# Shaping a minibinder for a polyprenyl synthetase

The target is polyprenyl synthetase from Lactococcus lactis.

Target sequence: MTKRAYKIGMNIGISFQIMDDYLDYASTAQTLGKPVLEDIKQGIYSAPVLFALQENNALVSELIKNEKFDEVYDFIKTSDALEKTKALGKSYTLSALNLIDKLPKGKNRELIAEITKKLLERTL

Starting binder sequence: SESLKIAKEILKGMYVGSKKFAEFLKNAAKNGMSITDIDFDDDDYDDDFDDKEIKSIAKSIEDAEKNDVNVDDVIDAIEDFLKKRRKKR

Predicted structure:
Amino acid sequence: MTKRAYKIGMNIGISFQIMDDYLDYASTAQTLGKPVLEDIKQGIYSAPVLFALQENNALVSELIKNEKFDEVYDFIKTSDALEKTKALGKSYTLSALNLIDKLPKGKNRELIAEITKKLLERTL
Amino acid sequence: SESLKIAKEILKGMYVGSKKFAEFLKNAAKNGMSITDIDFDDDDYDDDFDDKEIKSIAKSIEDAEKNDVNVDDVIDAIEDFLKKRRKKR
């Protein structure tokens, strides 16, 4: 029981952080993008950057090496990196919901499922 | 109560999962990288980082079950709880 609840929590926490990473790049307000560009300059790579490196390592590595962080940002926005980031976050959401379904049937389970869905849907 | 115990453990897991993901990202940048290579063991982890806040939120989940508290307020509290960890990193 408590191990299952703990694991439910782990999946929710991971999903939440991935969705936050997604929003940092997907928001149109981030077109002025200084916080995310400063992170890349500091070597702090969030999930969209890591997916971009996976998609085209040679190009993205070259852009980072030459400090062309605006071009890294543009690549992330136009590549599959954001779609993959969102899919990864959703996979952790689904894992959490599947584990929640194994809790004892009742109002507590249904409330936990509602909280999980609403918390993680806020990133949509 | 059992509802309170479940809520507390979920919140502990949320903190640990968030922390482990942040640590993974730091290491993935150094080590060439599949972000899907994340491996989380069920460690028995009882490092109480904010036990009062976990207790408070767990109680509000229990109260929301009884319709004594708005679920949206509980979700806001959880979001704030998780965002504190992101800002620390």
């Amino acid at each position: 029981m408590t191990k299952r609840a703990y694991k439910i929590g782990m999946n929710i926490g991971i999903s939440f952080q991935i969705m936050d990473d997604y929003l940092d790049y997907a928001s149109t307000a981030q077109t002025l993008g200084k916080p995310v560009l400063e992170d890349i300059k500091q070597g702090i790579y969030s999930a969209p950057v890591l997916f971009a490196l996976q998609e085209n390592n040679a190009l993205v590595s070259e852009l980072i090496k030459n400090e062309k962080f605006d071009e890294v940002y543009d690549f992330i926005k136009t590549s599959d990196a954001l779609e993959k980031t969102k899919a990864l976050g959703k996979s952790y959401t689904l894992s959490a919901l599947n584990l929640i379904d194994k809790l004892p049937k009742g109002k507590n389970r249904e409330l936990i499922a509602e909280i999980t869905k609403k918390l993680l849907e806020r990133t949509l | 109560s059992e509802s309170l115990k479940i809520a507390k453990e979920i919140l502990k897991g949320m903190y640990v999962g968030s922390k482990k993901f942040a640590e993974f990202l730091k290491n993935a940048a150094k080590n060439g990288m599949s972000i899907t290579d994340i491996d989380f063991d069920d460690d028995d982890y009882d490092d109480d980082f904010d036990d009062k806040e976990i207790k408070s939120i767990a109680k509000s989940i229990e109260d929301a079950e009884k319709n004594d508290v708005n679920v949206d307020d509980v979700i806001d509290a959880i979001e704030d709880f998780l965002k504190k960890r992101r800002k620390k990193r």

Every structure and outcome here is a computed prediction, with no binding measurements behind it.

## Helix 1, helix 3 and the loop

Problem: What do K12R and A28S do in the binder's first helix?

Solution: The calculation rates this mutant level with the starting design, which remains the incumbent. Arg12 lies against target Tyr6 just as lysine does. Ser28 sits closer to target Leu50 than alanine and hydrogen-bonds to the backbone of target Tyr45, for no net gain.

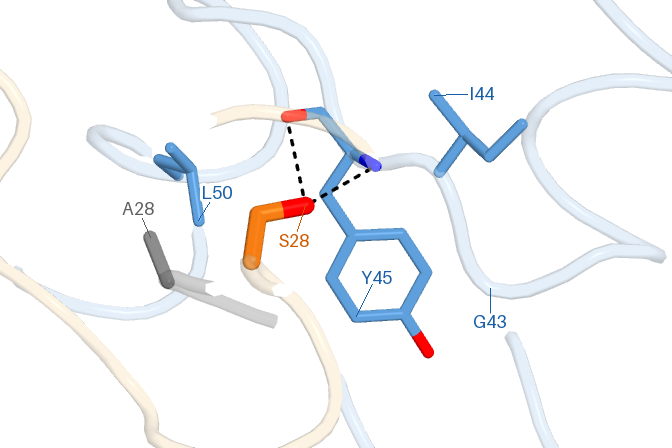
A28S near target Tyr45 and Leu50, with the old side chain in gray, the new one in orange and target residues in blue. Throughout, dashed lines are the polar contacts of just the one model drawn; some don't hold up in repeat predictions, and the text doesn't count them.

Problem: How does the binder take E9D in helix 1 and I75V in helix 3?

Solution: Predicted binding is about the same, so the incumbent stays. Both side chains lose a carbon but keep their character. Asp9 still meets target Thr2 and Ala5, while Val75 holds target Ile115, Lys118 and Leu119 but no longer reaches Arg122.

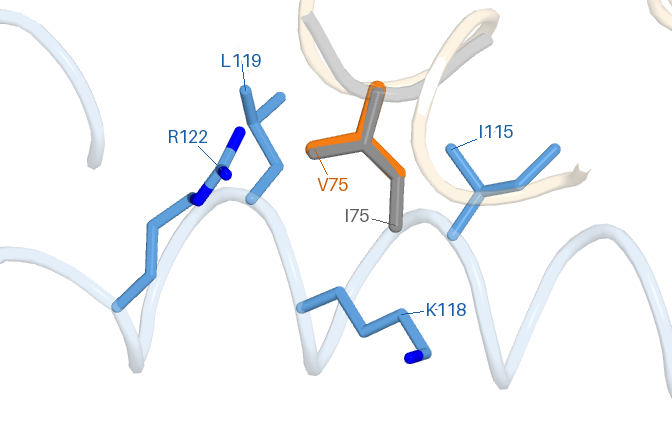
I75V with target Ile115, Lys118, Leu119 and Arg122.

Problem: What comes of K20Q in helix 1 with F40Y in the loop?

Solution: The calculation has no real preference, and neither change is kept. Gln20 only grazes target Met10, which lysine rests against. Tyr40 covers target Met10 and Ile14 as phenylalanine does, suggesting that the shared ring is what counts.

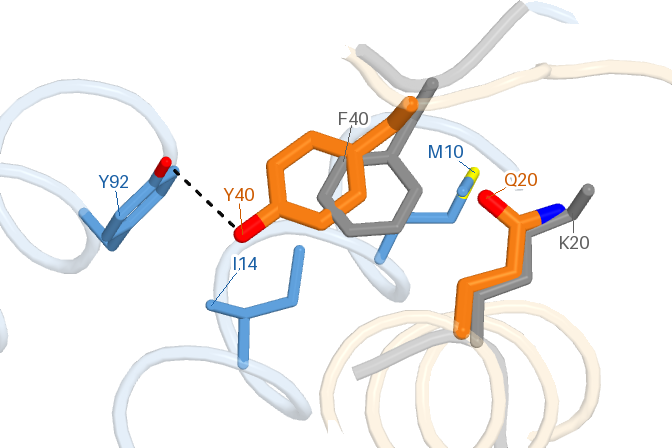
F40Y and K20Q with target Met10, Ile14 and Tyr92.

## Across from target Ile14 and Ser46

Problem: How do L25E in helix 1 and I38F in the loop fare?

Solution: This mutant is a better predicted binder and becomes the incumbent, carrying both changes forward. Ile38 only brushes target Tyr92, whereas the larger Phe38 reaches the nonpolar side chain of target Ile14. Glu25 keeps leucine's contact with target Ser46 and adds a hydrogen bond to the backbone of Ala47, although it sits near the like charge of target Asp21. Either the nonpolar contact or the hydrogen bond could explain the gain.

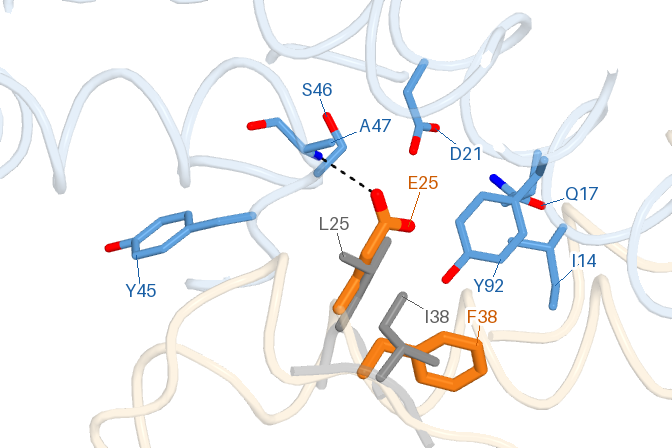
L25E and I38F with target residues including Ile14, Asp21, Ser46 and Ala47.

Problem: What happens with F21I and E25K, both in helix 1?

Solution: The prediction hardly moves, and the incumbent stands. Lys25 forms a salt bridge with target Asp21 and touches Leu50, but gives up the hydrogen bond to Ala47. Ile21 keeps target Ile14 and Gln17 but loses the ring's contact with Ile18. Gains and losses may simply cancel.

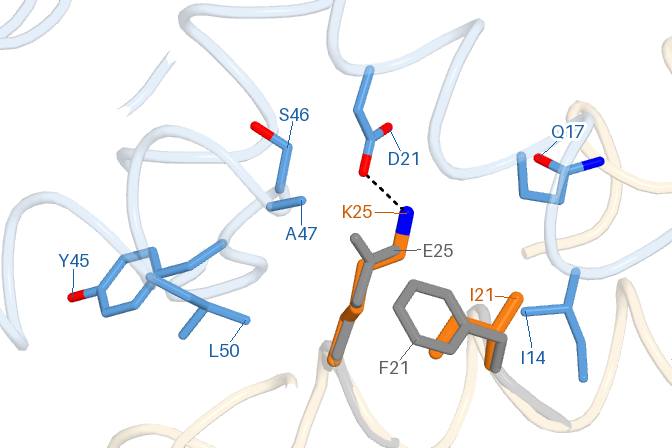
E25K and F21I with target residues including Ile14, Gln17, Asp21 and Leu50.

## Around target Tyr6, Phe16 and Phe51

Problem: What is the effect of G13V in helix 1 and I78K in helix 3?

Solution: The mutant is strongly disfavored by the calculation and is dropped. Val13 presses against target Tyr6, Gly9 and Met10, which glycine only skims, and binder Met14 loses its backbone hydrogen bond to Gly9. The added bulk may push the helices apart. Meanwhile, Lys78 has no stable partner on the target, where isoleucine meets Leu119. Either change could be responsible.

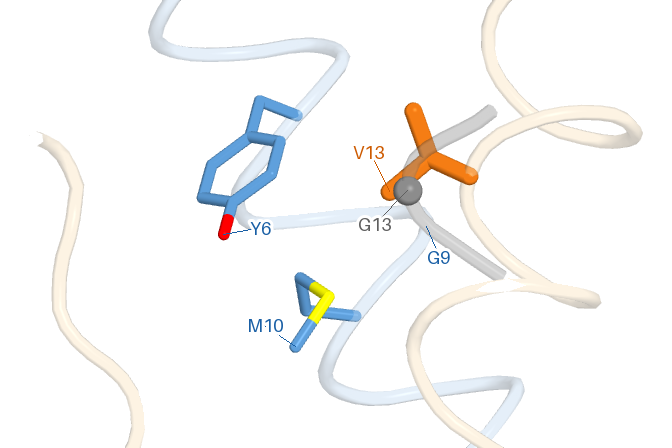
G13V with target Tyr6, Gly9 and Met10.

Problem: Where do K12M in helix 1 and T36V in the loop leave the binder?

Solution: They make a poorer predicted binder and are set aside. Met12 still lies against target Tyr6 but lacks the charge that lysine and arginine share. Val36 gives up threonine's contact with target Phe51 and only grazes Gln54. Both changes remove polar groups, though the contacts do not settle which matters.

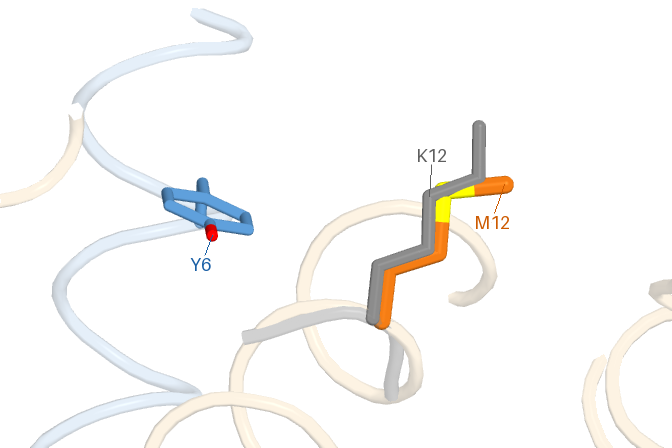
K12M beside target Tyr6.

Problem: How does helix 3 respond to E79G and K83V?

Solution: The calculation disfavors the pair, leaving the incumbent in place. Binder Glu79 and Lys83 both lie along target Phe16, and Glu79 also meets Leu119. Gly79 retains only a faint touch on Leu119, and Val83 makes no lasting contact. The carbon stems of long charged residues probably help cover Phe16, and glycine may also loosen the helix.

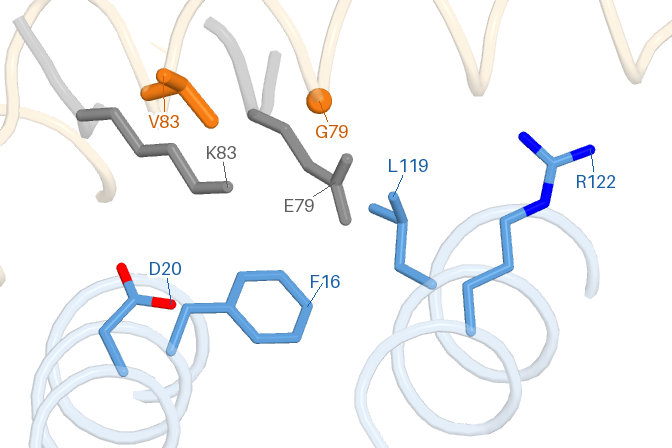
E79G and K83V with target Phe16, Asp20, Leu119 and Arg122.

Problem: What follows from I6T in helix 1 and I35V in the loop?

Solution: The mutant is predicted to bind about as well as the incumbent and does not replace it. Thr6 trades isoleucine's contact with target Met1 for glancing ones. Val35 keeps target Ala47, Leu50 and Phe51 and adds Leu88, so this greasy patch seems to accept either branched side chain.

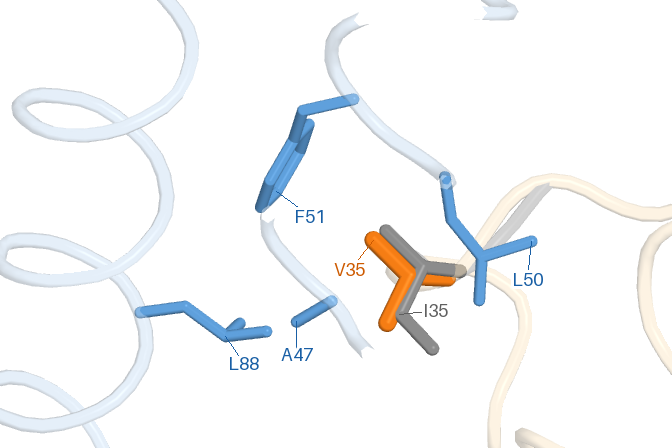
I35V with target Ala47, Leu50, Phe51 and Leu88.

## Early helix 1 and its neighboring helices

Problem: What do E9A in helix 1 and E65D in helix 2 bring?

Solution: The result is a much poorer predicted binder, which is discarded. Ala9 preserves glutamate's contacts with target Thr2 and Ala5. Binder Glu65, however, lies against target Lys107 and Asn108 and makes a backbone hydrogen bond with Lys107, while the shorter Asp65 holds none of this. Lost reach at 65 is the likelier cause, though it is not tested alone.

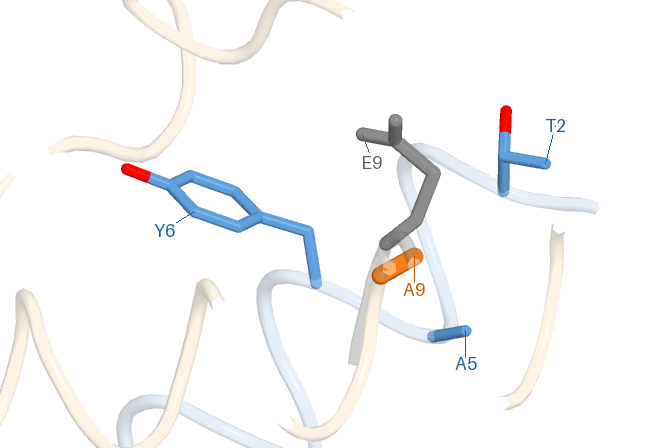
E9A with target Thr2, Ala5 and Tyr6.

Problem: How does the calculation treat I10V in helix 1 and I78T in helix 3?

Solution: It disfavors them heavily, and the incumbent holds. Val10 keeps target Ala5 and Ile112 but falls short of Ile8. Thr78, like lysine earlier, loses target Leu119. Both polar replacements at 78 come with large drops, suggesting a need for a nonpolar side chain, although each has a companion change.

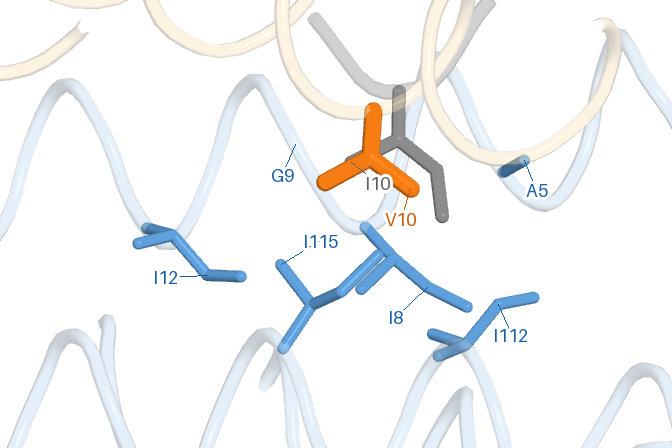
I10V with target residues including Ala5, Ile8 and Ile112.

## Toward target Asp21, Phe16 and Leu111

Problem: What is the outcome of E25R in helix 1 with A64E in helix 2?

Solution: This mutant is a poorer predicted binder and is not kept. Arg25 loses the hydrogen bond to target Ala47 but gains a salt bridge with Asp21 and a backbone hydrogen bond with target Tyr45. Binder Phe21 also loses target Ile14. Glu64 leans on target Leu111, which alanine scarcely meets, and placing a charge against leucine may be costly. As with Lys25, bridging to Asp21 yields no overall gain.

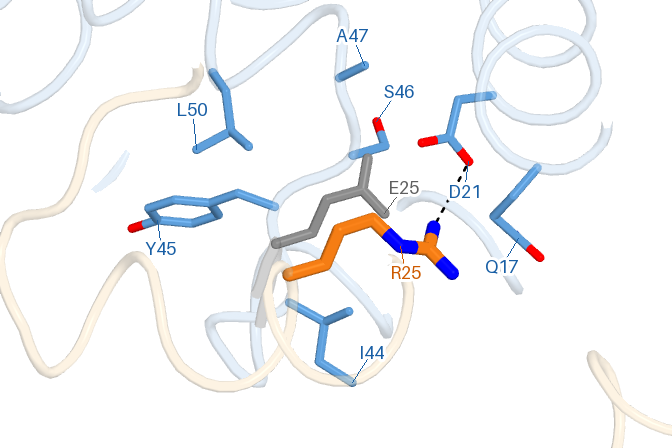
E25R with target residues including Gln17, Asp21, Tyr45 and Ser46.

Problem: What happens when helix 3 receives E79Y and L82D?

Solution: Predicted binding falls sharply, so both changes are rejected. Tyr79 meets target Arg122 in place of Phe16 and Leu119. Asp82 only skims Phe16, which leucine covers. A short, charged side chain is a poor partner for an aromatic ring, and exposing that ring plausibly contributes. Binder Ile10 also loses target Ile8 and Ile112, hinting at a wider shift.

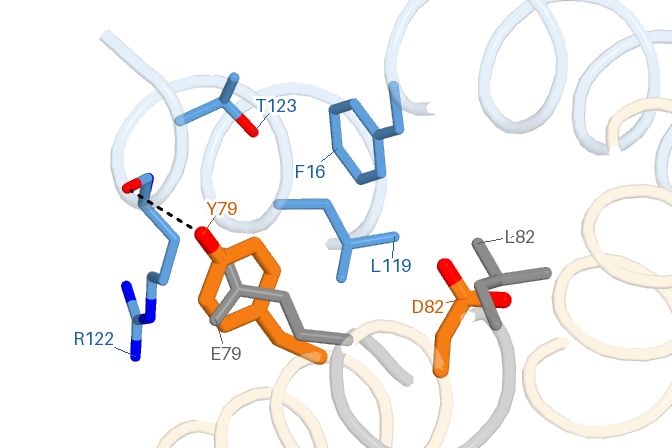
E79Y and L82D with target Phe16, Leu119, Arg122 and Thr123.

Problem: How do G17M in helix 1 and A64Y in helix 2 turn out?

Solution: They are disfavored by the calculation, and the incumbent remains. Met17 settles against target Met10 and Ile14, which glycine only brushes. Tyr64 reaches target Leu111 and hydrogen-bonds to Glu114. Yet binder Ser18 loses its contact with target Gly13 and its hydrogen bond to Gln17, so the bulk may disturb a close fit. Both larger residues tried at 64 appear in poorer mutants, though never alone.

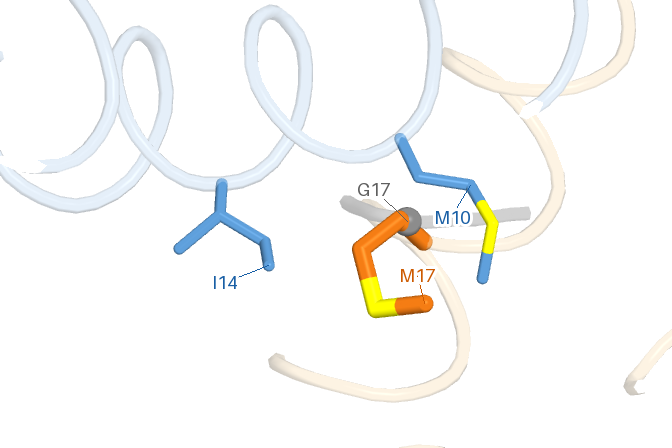
G17M with target Met10 and Ile14.

## The flanks of the interface

Problem: What do V71E and E79R do in helix 3?

Solution: The calculation sees little difference, and neither is adopted. Glu71 keeps target Leu111 and Glu114, loses valine's contact with Ile115, and forms a salt bridge with Lys118, perhaps offset by repulsion from Glu114. Arg79 loses target Leu119 but, unlike glycine or tyrosine, stays on Phe16. A long, flexible side chain may matter more here than the sign of its charge.

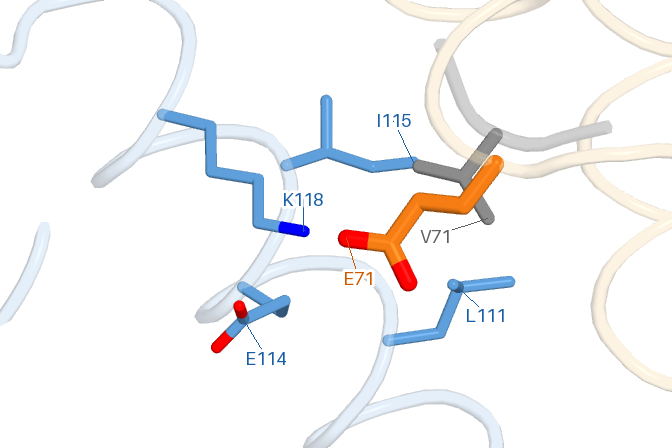
V71E with target Leu111, Glu114, Ile115 and Lys118.

Problem: How does helix 1 take E9L and A22N?

Solution: Predicted binding is essentially unchanged, and so is the incumbent. Leu9 meets target Thr2 and Ala5, as every residue tried there does, which further points to E65D in the earlier drop. Asn22 has only a slight touch on target Gln17, where alanine makes firmer contact.

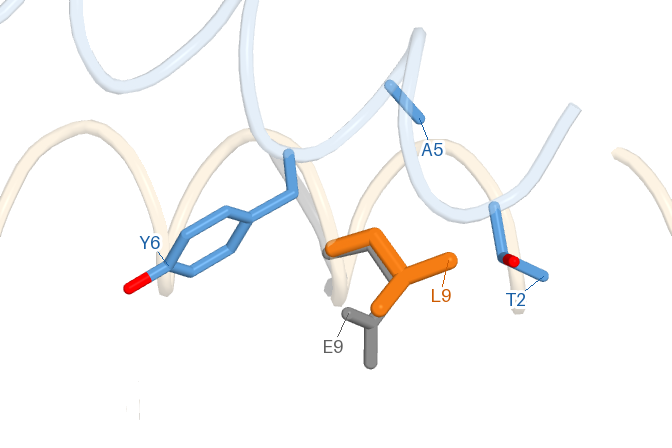
E9L with target Thr2, Ala5 and Tyr6.

Problem: What comes of A22L in helix 1 and D42E in the loop?

Solution: The mutant is favored by the calculation and becomes the incumbent. Asp42 only grazes target Lys3, while the longer Glu42 lies along target Lys7 and forms a salt bridge with it. Leu22 keeps alanine's contact with target Gln17, and nearby binder Ser18 gains a hydrogen bond to the backbone of target Gly13. The salt bridge is an appealing explanation, but the two changes share the credit.

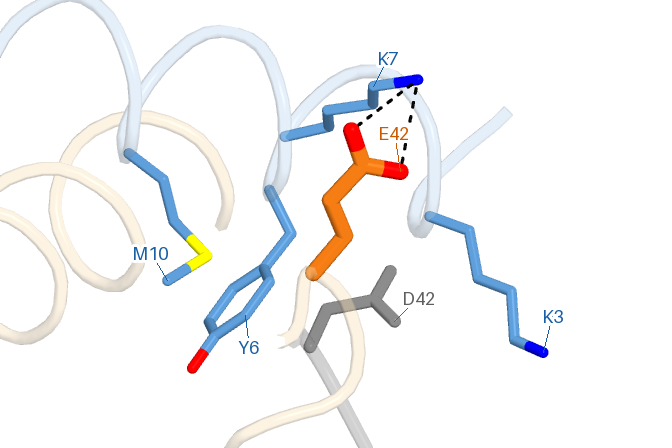
D42E with target Lys3, Tyr6, Lys7 and Met10.

## The whole interface

The best design carries A22L, L25E, I38F and D42E. It is a better predicted binder than the start, with a confidently modelled interface.

Final binder sequence: SESLKIAKEILKGMYVGSKKFLEFEKNAAKNGMSITDFDFDEDDYDDDFDDKEIKSIAKSIEDAEKNDVNVDDVIDAIEDFLKKRRKKR

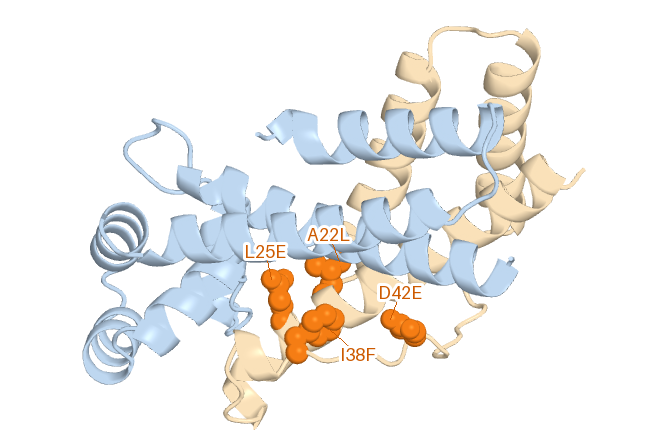
The final complex, with the target in pale blue, the binder in pale orange and side chains that differ from the start as orange spheres.

Because changes come in pairs, preferences at single positions are inferences. In binder helix 1, the predictions favor nonpolar Ile10, Met14 and Phe21 along the target stretch from Ala5 to Ile18, with glycines at 13 and 17 allowing a close approach. Position 9 looks permissive, 12 accepts lysine or arginine, and 22 accommodates leucine. Glu25 suits the backbone of target Ala47 despite nearby Asp21.

In the loop, they favor a branched nonpolar residue at 35 for target Leu50 and Phe51, aromatic rings at 38 and 40 over target Ile14, and glutamate at 42 to reach target Lys7.

In helices 2 and 3, they favor a small residue at 64, glutamate at 65 beside target Asn108, and nonpolar Ile78 and Leu82 against target Leu119 and Phe16. Long side chains at 79 and 83 complete the cover of Phe16, and in the final model they form salt bridges with target Arg122 and Asp20, respectively.

The calculation argues against bulk at binder positions 13, 17 and 64, polar residues at 78 and 82, and shorter side chains at 10, 65, 79 and 83. Extra contacts alone are not enough: the favored designs add them while preserving the close helix fit and the nonpolar cover already in place.